# Substitutions at a Minibinder Interface: Peptide-Methionine (R)-S-Oxide Reductase

Target, peptide-methionine (R)-S-oxide reductase: MTLNKLTPKEKTIIEDKGTETPFTGKYDDFFKDGKYICKKCDTPLFSSKAKFDAGCGWPNFDDEYPNSLKRVSDTDGVRTEIQCANCEAHLGHEFKGEHLTDKNLRHCVNSLSVKFIPR

Starting design, a 69-residue minibinder: QMTMDELFEEHPEIKKLADEFRRLYRENREEMKEEFLEATEKGRFSKRQKYFLFLFAPPEITYRELLEQ

Here is the predicted structure of the unmutated complex.
């Protein structure tokens, strides 16, 4: 498996499970056609067609490419971490039951964890 | 795993905050950004900011930490 080199800031997010300051990410207010691949291993994770404005400060997706995500439960059983299934890079968290789209699912993702590839 | 609608049923005050935050996002995005940048630089978030991060963000704040404060 080939892994991309990460900047120190990317490592704090991707490897140390940190969080971007809200409203600062490259893909927060960004809705171009294309796909989002894992910053660490280039695995395709999200289609731009799944991207939606959740009224928050990070990119959000209501779907993912098949088998792209690994889900890890928080110890309190409320929140679910999402990771790249290929390299286990930290992406963010998954939320269910908010009724923001008909998929009833929201992947809240750090911009630094992904790279946009235009269509 | 508890869904967000189960959390909101048990804690309706958290749902009220979530709805308020989405309205504020639409009206006050730049002010919210500046407040979060300042809090990040200082390394300290207010209780309301912690609720925002829990509800919307990919951060490591747990349900238990939030409710015990």
């Amino acid at each position: 498996m080939t892994l991309n080199k990460l900047t120190p800031k990317e490592k704090t997010i991707i490897e140390d499970k940190g969080t971007e300051t809200p409203f600062t990410g490259k893909y927060d207010d960004f809705f171009k056609d294309g796909k989002y691949i894992c910053k660490k291993c280039d695995t395709p994770l999200f289609s731009s067609k799944a991207k939606f404005d959740a009224g928050c400060g990070w990119p959000n997706f209501d779907d993912e490419y098949p088998n792209s995500l690994k889900r890890v439960s928080d110890t309190d059983g409320v929140r679910t971490e999402i990771q790249c299934a290929n390299c286990e890079a930290h992406l963010g968290h998954e939320f269910k039951g908010e009724h923001l789209t008909d998929k009833n699912l929201r992947h809240c993702v750090n911009s630094l964890s992904v790279k946009f590839i235009p269509r | 795993q508890m869904t967000m609608d189960e959390l909101f049923e048990e804690h309706p005050e958290i749902k009220k905050l979530a709805d308020e935050f989405r309205r504020l996002y639409r009206e006050n995005r730049e002010e919210m950004k500046e407040e979060f940048l300042e809090a990040t630089e200082k390394g300290r978030f207010s209780k309301r900011q912690k609720y925002f991060l829990f509800l919307f963000a990919p951060p490591e704040i747990t349900y238990r930490e939030l409710l015990e404060q």

The target is an enzyme that reduces oxidised methionine; the chain shown may be one domain of it. Every structure here is modelled, and every gain, loss or null result is a computed estimate, not a measurement.

The site on the target mixes several surfaces. Pro22, Phe23, Cys56 and Trp58 offer a largely nonpolar patch. Asp28, Asp29, Asp53 and Glu98 bring negative charge, while Arg79 and Arg106 bring positive charge. Thr19, Thr21 and Thr24 are small and polar.

In the starting design, the binder's Tyr25, Met32, Lys33 and Phe36 lie against the target's Phe23 or Pro22. The binder's Arg22 pairs with the target's Glu98, and its Arg29 with the target's Asp28. The binder's Asp5 pairs backbone to backbone with the target's Gly97. Each candidate below is built on the best design so far and compared with it.

## p.Arg22Glu/p.Arg29Met/p.Leu55Phe

Q: Two helix arginines and a leucine of helix 4 are replaced. Does the p.Arg22Glu/p.Arg29Met/p.Leu55Phe variant hold on to the target more tightly?

A: Seemingly not; its predicted grip loosens greatly, and the starting design stays the best so far. Before the change, the binder's Arg22 forms a salt bridge with the target's Glu98 and hydrogen-bonds to the backbone of Ala54, and Arg29 forms a salt bridge with Asp28. Leu55 offers only a backbone hydrogen bond to Arg106. The variant's modelled pose is too uncertain to read new contacts. A likely factor is charge: glutamate at 22 would face Glu98 with like charge, and methionine at 29 cannot pair with Asp28. The three substitutions are not separated here.

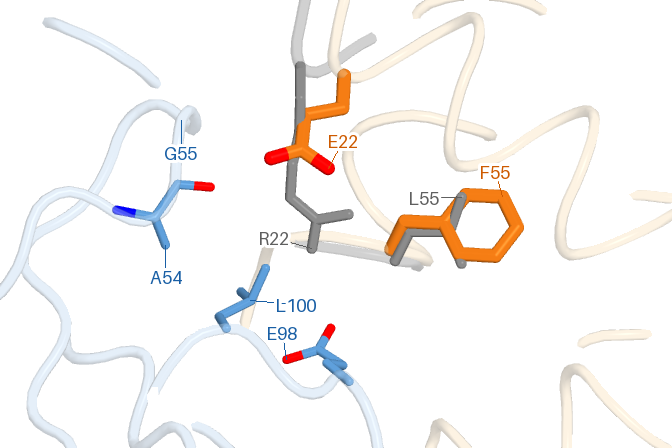
Close-up of p.Arg22Glu and p.Leu55Phe, with the variant laid onto the earlier design's pose: old side chains gray, new ones orange, and the target's Ala54, Gly55, Glu98 and Leu100 blue. These views use one predicted model apiece and draw its polar contacts as dashes; only those that persist from model to model count as bonds in the text.

## p.Leu37Glu

Q: Leu37 sits on helix 3, against the target's Thr24. Predict the outcome of p.Leu37Glu on complex formation with the target.

A: It is predicted to leave complex formation about the same, so the substitution is not carried forward. Leucine touches Thr24 before the change, and glutamate touches it afterwards. Thr24 is itself polar, which may be why a charged side chain is tolerated beside it as well as a nonpolar one.

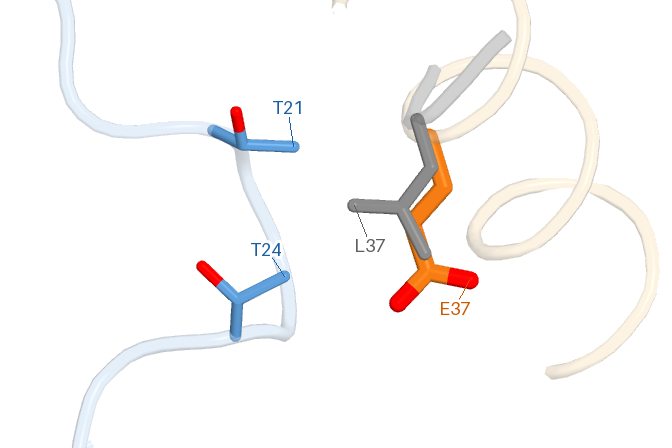
Close-up of p.Leu37Glu with the target's Thr21 and Thr24.

## p.Met32Tyr/p.Leu37Ile/p.Thr40Glu

Q: Three positions along helix 3 change together. Classify the predicted effect of p.Met32Tyr/p.Leu37Ile/p.Thr40Glu on interface affinity: enhancing, neutral, or detrimental?

A: Neutral, by prediction; the best design so far is unchanged. The binder's Met32 lies against the target's Phe23, whereas Tyr32 only grazes it. Ile37 keeps the contact with Thr24, and Glu40 keeps the hydrogen bond to Thr21 that Thr40 makes. Elsewhere, the binder's Arg26 gains a salt bridge with Asp53, while Arg22 loses its hydrogen bond to the backbone of Ala54 and Tyr25 leaves Gly55 and Cys56. These gains and losses may roughly cancel.

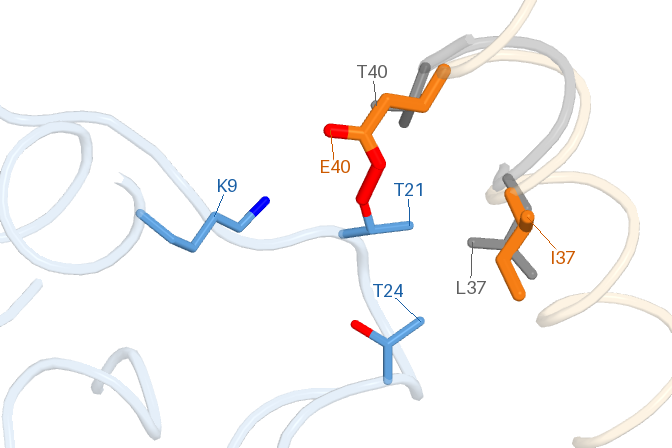
Close-up of p.Leu37Ile and p.Thr40Glu with the target's Lys9, Thr21 and Thr24.

## p.Phe54Leu/p.Phe56Leu/p.Ala57Leu

Q: Two phenylalanines of helix 4 and the alanine just after it all become leucine. Up, down, or flat: predicted binding after p.Phe54Leu/p.Phe56Leu/p.Ala57Leu?

A: Flat, by prediction, and none of the three is kept. Phe54 lies on the target's Arg79, and Leu54 has only slight contact there. Leu56 still reaches Cys56 and adds Trp58, but the backbone hydrogen bond to Arg106 is gone. Leu57 touches Thr19, Gly92 and Cys108 as well as Trp58, while its backbone bond to Arg79 disappears. The larger side chain at 57 may offset what is lost nearby, though the trial cannot show this.

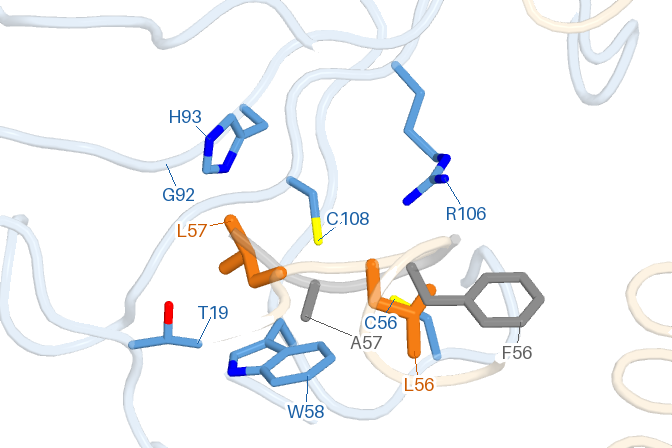
Close-up of p.Ala57Leu and p.Phe56Leu with the target's Thr19, Cys56, Trp58, Gly92, His93, Arg106 and Cys108.

## p.Asp5Glu/p.Phe36Tyr/p.Thr40Lys

Q: One substitution falls on helix 1 and two on helix 3. Does p.Asp5Glu/p.Phe36Tyr/p.Thr40Lys reduce the binder's predicted affinity for the target?

A: No, it is predicted to leave it about as it is, and the starting design remains the reference. Glu5 keeps everything Asp5 has: the backbone pairing with Gly97 and the hydrogen bond to His99. Tyr36 stays on the target's Pro22 and adds Thr21. Lys40 still hydrogen-bonds to Thr21. Each replacement resembles the old residue in charge, aromaticity or polarity, which plausibly explains the small effect.

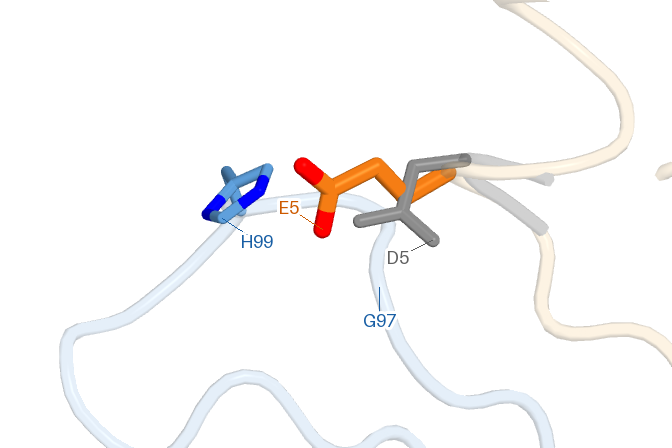
Close-up of p.Asp5Glu with the target's Gly97 and His99.

## p.Met32Tyr/p.Pro58Gly/p.Ile61Val

Q: The tyrosine at helix 3 position 32 returns, now with two loop substitutions. Does the p.Met32Tyr/p.Pro58Gly/p.Ile61Val variant hold on to the target more tightly?

A: Seemingly yes; the model predicts better binding, and all three substitutions are carried forward. Tyr32 again has only slight contact with the target's Phe23. Pro58 touches Trp58, Gly92, Cys108 and Asn110, and its backbone bonds to Thr19 and His93. Gly58 gives up all of that for a backbone bond to Arg79. Val61 keeps the backbone bond to Arg79 that Ile61 has. Lys33 gains Thr24, and the backbone of Ala57 now bonds to His93. The contact count does not obviously account for the gain, and it cannot be assigned to one residue.

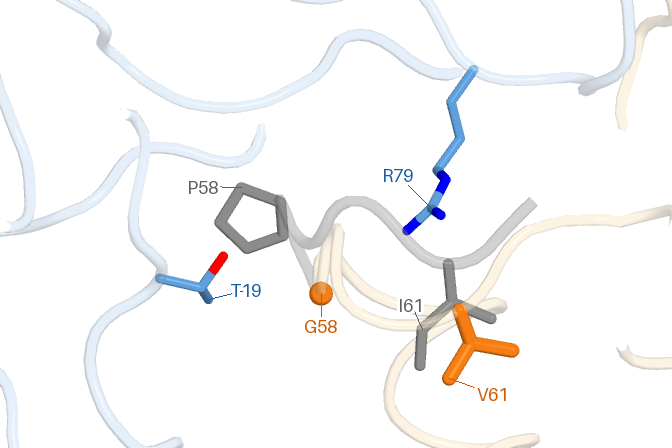
Close-up of p.Pro58Gly and p.Ile61Val, with the old binder laid onto the new pose, beside the target's Thr19 and Arg79.

## p.Met2Val/p.Arg22Lys/p.Lys33Met

Q: Arg22 is swapped for the other common basic residue, alongside changes at 2 and 33. Predict the outcome of p.Met2Val/p.Arg22Lys/p.Lys33Met on complex formation.

A: Complex formation is predicted to be strongly disfavoured, so the previous best design stands. Lys22 loses the salt bridge with the target's Glu98 and the hydrogen bond to the backbone of Ala54, keeping only a faint touch on Leu100. Val2 nearly loses Val78, and Met33 keeps Phe23 but not Thr24. Lysine has the same charge as arginine but a smaller polar head, so charge alone may not be enough at 22. The other two substitutions may also contribute.

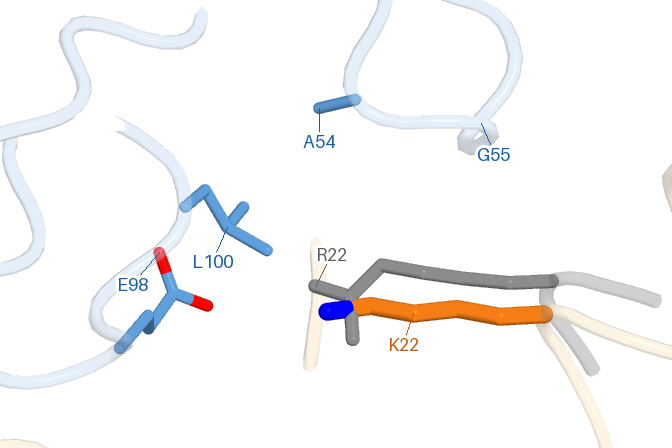
Close-up of p.Arg22Lys with the target's Ala54, Gly55, Glu98 and Leu100.

## p.Ile14Phe/p.Leu24Glu/p.Phe52Ala

Q: Ile14 and Leu24, on helix 2, have no steady contact with the target; Phe52, on helix 4, does. Classify the predicted effect of p.Ile14Phe/p.Leu24Glu/p.Phe52Ala: enhancing, neutral, or detrimental?

A: Enhancing, by prediction, and all three substitutions join the best design so far. Phe52 touches the target's Pro22, Phe23, Cys56 and Trp58, and Ala52 touches none of them. Phe14 and Glu24 remain away from the target. Elsewhere, Gln1 gains a hydrogen bond to Ser73 and Tyr25 regains Cys56. The loss of a large aromatic contact makes the result surprising, and the contacts do not explain it.

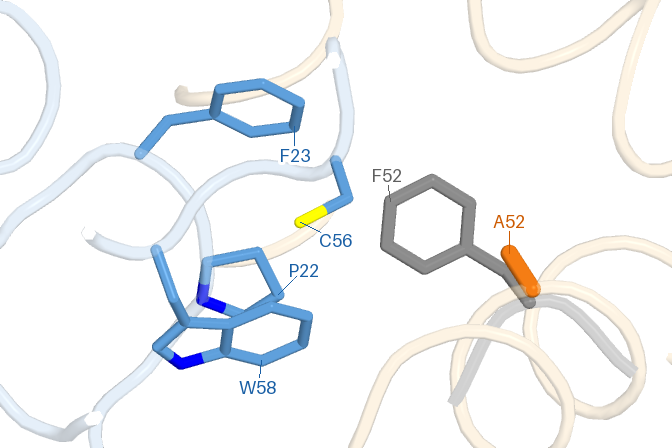
Close-up of p.Phe52Ala with the target's Pro22, Phe23, Cys56 and Trp58.

## p.Tyr32Phe/p.Phe36Val/p.Val61Thr

Q: Two aromatic positions on helix 3 and one loop residue change. Up, down, or flat: predicted binding after p.Tyr32Phe/p.Phe36Val/p.Val61Thr?

A: Down, by prediction, and nothing is kept. Phe32 still lies on the target's Phe23, and Val36 still reaches Pro22 and Phe23. Thr61 loses the backbone hydrogen bond to Arg79. Away from the edited positions, Arg26 loses its salt bridge and hydrogen bond to Asp53, and Tyr25 leaves Cys56. Valine is smaller than phenylalanine and not aromatic, so it may fill the space at 36 less well, but the trial does not isolate it.

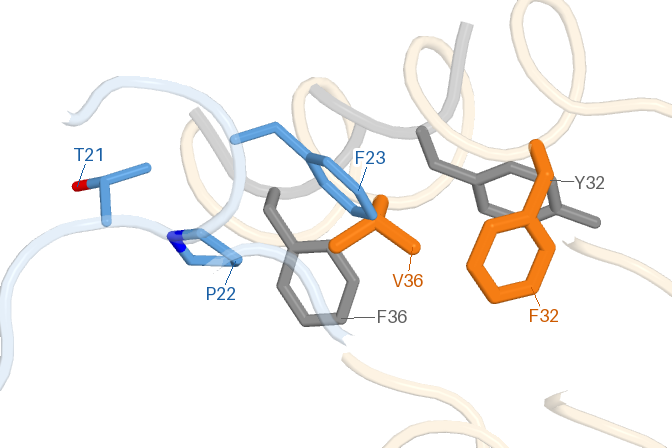
Close-up of p.Phe36Val and p.Tyr32Phe with the target's Thr21, Pro22 and Phe23.

## p.Arg22Gln/p.Phe54Trp/p.Ala57Val

Q: Arg22 becomes neutral while two side chains near the end of helix 4 grow. Does p.Arg22Gln/p.Phe54Trp/p.Ala57Val reduce the binder's predicted affinity?

A: Yes, it is predicted to reduce it greatly, and the best design so far is unchanged. Gln22 keeps the hydrogen bond to the backbone of Ala54 but loses the salt bridge with the target's Glu98. Trp54 gains contacts with Asp76 and Val78 and keeps Arg79. Val57 gains Thr19 but loses Cys108. The new contacts evidently do not rescue the prediction; the lost charge pairing at 22 is a plausible part of the reason.

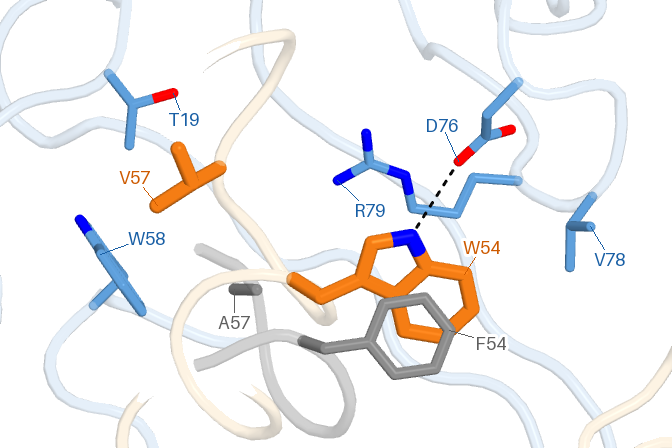
Close-up of p.Ala57Val and p.Phe54Trp, with the old binder laid onto the new pose, beside the target's Thr19, Trp58, Asp76, Val78 and Arg79.

## p.Leu55Phe

Q: This helix 4 substitution appears earlier in a trio and now stands alone. Does the p.Leu55Phe variant hold on to the target more tightly?

A: Seemingly not; its predicted grip stays similar, and leucine is retained. Position 55 meets the target through a backbone hydrogen bond to Arg106, present before and after. Because that contact does not depend on the side chain, a neutral result is reasonable. It also suggests that the large predicted loss in the earlier trio comes mainly from the changes at 22 and 29.

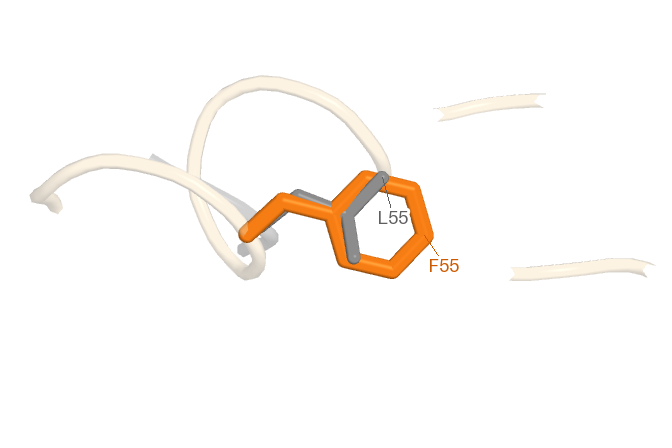
Close-up of p.Leu55Phe, with no target residue close enough to be drawn.

## p.Arg26Phe/p.Arg29Glu/p.Phe54Leu

Q: Two arginines facing the target's acidic residues are replaced, along with Phe54. Predict the outcome of p.Arg26Phe/p.Arg29Glu/p.Phe54Leu on complex formation.

A: Complex formation is predicted to be disfavoured, and none of the three is kept. Arg26 has a salt bridge with the target's Asp53; Phe26 touches Asp53 and Gly55 without one. Arg29 pairs with Asp28, whereas Glu29 sits near Asp53 with like charge. Leu54 loses Arg79. Removing positive charge from an acidic stretch probably hurts, although the share of each substitution is unknown.

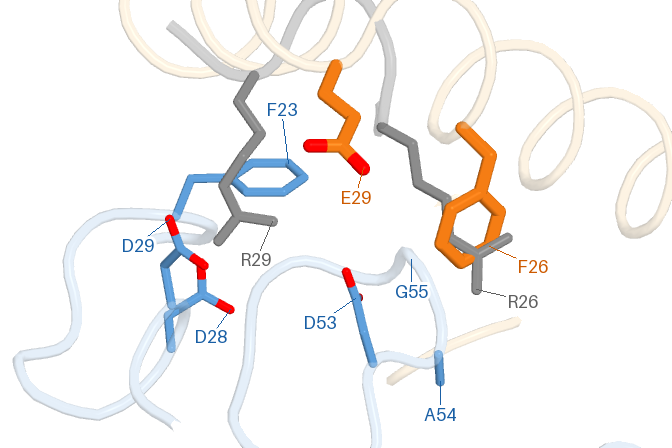
Close-up of p.Arg26Phe and p.Arg29Glu with the target's Phe23, Asp28, Asp29, Asp53, Ala54 and Gly55.

## p.Arg22Gln/p.Lys33Leu/p.Glu60Ser

Q: Glutamine is tried again at 22, with new partners on helix 3 and in the loop. Classify the predicted effect of p.Arg22Gln/p.Lys33Leu/p.Glu60Ser: enhancing, neutral, or detrimental?

A: Detrimental, by a large predicted margin, so the best design so far stays. Arg22 pairs with the target's Glu98, Lys33 touches Phe23 and Thr24, and Glu60 has only slight contact with Thr19. The variant's pose is too poorly defined for its contacts to be trusted. Glutamine cannot supply the positive charge that meets Glu98, a likely contributor, but the trio leaves the blame shared.

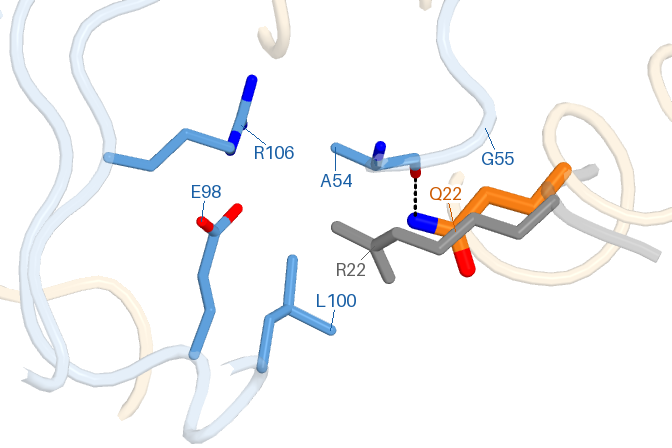
Close-up of p.Arg22Gln with the target's Ala54, Gly55, Glu98, Leu100 and Arg106.

## p.Glu10Lys

Q: Glu10 lies on helix 1, with no steady contact with the target. Up, down, or flat: predicted binding after p.Glu10Lys?

A: Up, by prediction, and Lys10 is carried forward. As a single substitution, it earns the predicted gain by itself. Yet Lys10 has no steady target contact either. The one gain listed elsewhere is a hydrogen bond from the binder's Glu60 to the backbone of Thr19. The contacts do not show how a charge reversal at 10 leads to this, so the cause stays open.

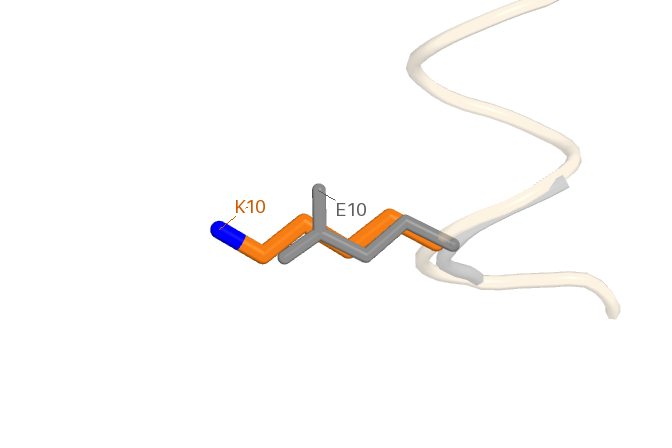
Close-up of p.Glu10Lys, with no target residue close enough to be drawn.

## p.Phe36Gln

Q: Phe36, on helix 3, rests against the target's Pro22 and Phe23. Does p.Phe36Gln reduce the binder's predicted affinity?

A: Yes, it is predicted to reduce it greatly, and phenylalanine stays. Gln36 still touches Pro22 and Phe23, so the contact survives while its character changes. A polar side chain probably suits this nonpolar pair less well than an aromatic ring. Tyr25 also loses Cys56, Arg26 loses Gly55, and Glu60 loses its bond to the backbone of Thr19.

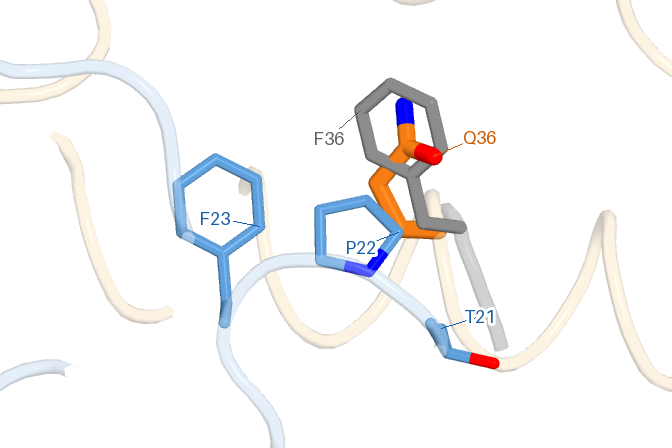
Close-up of p.Phe36Gln with the target's Thr21, Pro22 and Phe23.

## p.Tyr25Lys/p.Ala57Val/p.Glu60Thr

Q: A helix 2 tyrosine becomes lysine, with two loop substitutions. Does the p.Tyr25Lys/p.Ala57Val/p.Glu60Thr variant hold on to the target more tightly?

A: Seemingly not; its predicted grip loosens greatly, and nothing is carried forward. Tyr25 touches the target's Phe23 and Cys56, while Lys25 keeps only Phe23. Val57 exchanges Cys108 for Thr19, and Thr60 loses the hydrogen bonds of Glu60 to Thr19. Arg26 also loses its salt bridge with Asp53. Replacing an aromatic residue with a charged one beside Phe23 and Cys56 is a plausible cause, but not an isolated one.

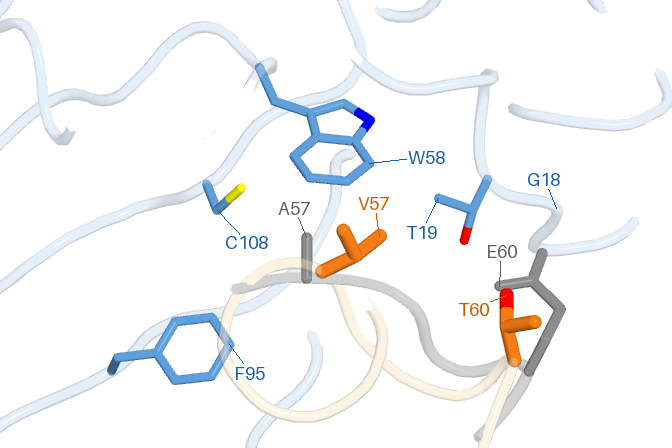
Close-up of p.Ala57Val and p.Glu60Thr with the target's Gly18, Thr19, Trp58, Phe95 and Cys108.

## p.Phe36Glu/p.Ala57Val/p.Glu60Tyr

Q: Position 36 now receives a negative charge, while 57 and 60 take larger side chains. Predict the outcome of p.Phe36Glu/p.Ala57Val/p.Glu60Tyr on complex formation.

A: Complex formation is predicted to be strongly disfavoured, and the best design so far remains. Phe36 touches the target's Pro22 and Phe23, Ala57 touches Trp58 and Cys108, and Glu60 hydrogen-bonds to Thr19. No reliable contacts can be read for the variant. A charged side chain facing Pro22 and Phe23 is likely unfavourable, in line with the glutamine result, though the other two may add to the loss.

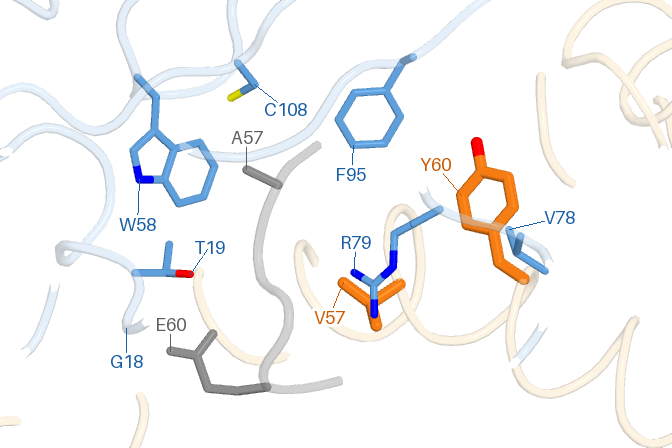
Close-up of p.Glu60Tyr and p.Ala57Val, with the variant laid onto the earlier design's pose, beside the target's Gly18, Thr19, Trp58, Val78, Arg79, Phe95 and Cys108.

## p.Arg26Glu

Q: Arg26, on helix 2, forms a salt bridge with the target's Asp53. Classify the predicted effect of p.Arg26Glu: enhancing, neutral, or detrimental?

A: Detrimental, and by a large predicted margin; arginine is kept. Glu26 has no steady contact with the target. The salt bridge, the hydrogen bond to the backbone of Asp53 and the contact with Gly55 all vanish. Asp5 also loses its backbone pairing with Gly97, and Arg22 its bond to the backbone of Ala54. Like charges repel, so glutamate opposite Asp53 is the probable cause, and here the substitution stands alone.

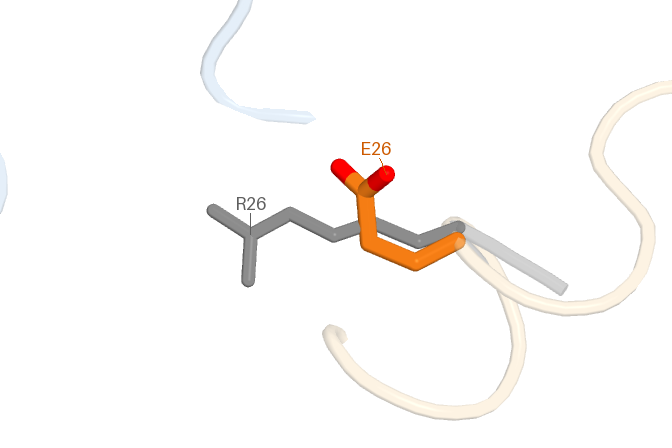
Close-up of p.Arg26Glu, with the old binder laid onto the new pose and no target residue close enough to be drawn.

## The best design overall

The best design overall is the one that adds p.Glu10Lys to the two trios carried forward before it. It differs from the start by p.Glu10Lys/p.Ile14Phe/p.Leu24Glu/p.Met32Tyr/p.Phe52Ala/p.Pro58Gly/p.Ile61Val, and is predicted to bind far better.

Final design: QMTMDELFEKHPEFKKLADEFRREYRENREEYKEEFLEATEKGRFSKRQKYALFLFAGPEVTYRELLEQ

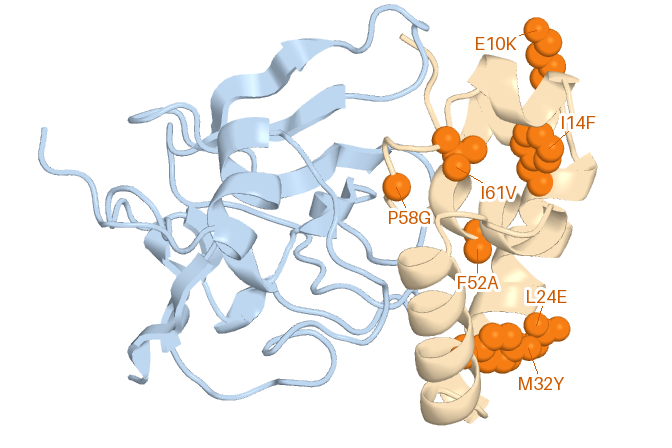
The whole final complex, with the target pale blue, the binder pale orange, and the side chains that differ from the start as orange spheres.

## What this target wants from a binder

The predictions favor positive charge opposite the target's acidic residues. Arg26, facing Asp53, has the clearest support, since its reversal to glutamate is tested alone. Arginine also looks preferred at 22, near Glu98 and Ala54: glutamate, lysine and glutamine all accompany large predicted losses, though always with other substitutions. Arg29, near Asp28, follows the same pattern with less certainty.

Against Pro22 and Phe23, the predictions favor an aromatic residue at 36. Glutamine alone is strongly disfavoured there, while tyrosine is tolerated within a neutral trio. Tyr25 probably serves the same patch, but its only test is a mixed one. More aromatic surface is not always better, since the trio containing p.Phe52Ala is predicted to improve binding.

Some positions look forgiving. Leu37 accepts glutamate alone, Leu55 accepts phenylalanine alone, and Thr40 accepts glutamate or lysine within neutral trios. Position 57 remains unclear: leucine appears in a neutral trio, and valine only in strongly disfavoured ones.

What the predictions advise against is negative charge opposite Asp53, and polar or charged side chains at 36. They also favor looking beyond direct contacts: p.Glu10Lys touches nothing on the target, yet is predicted to help.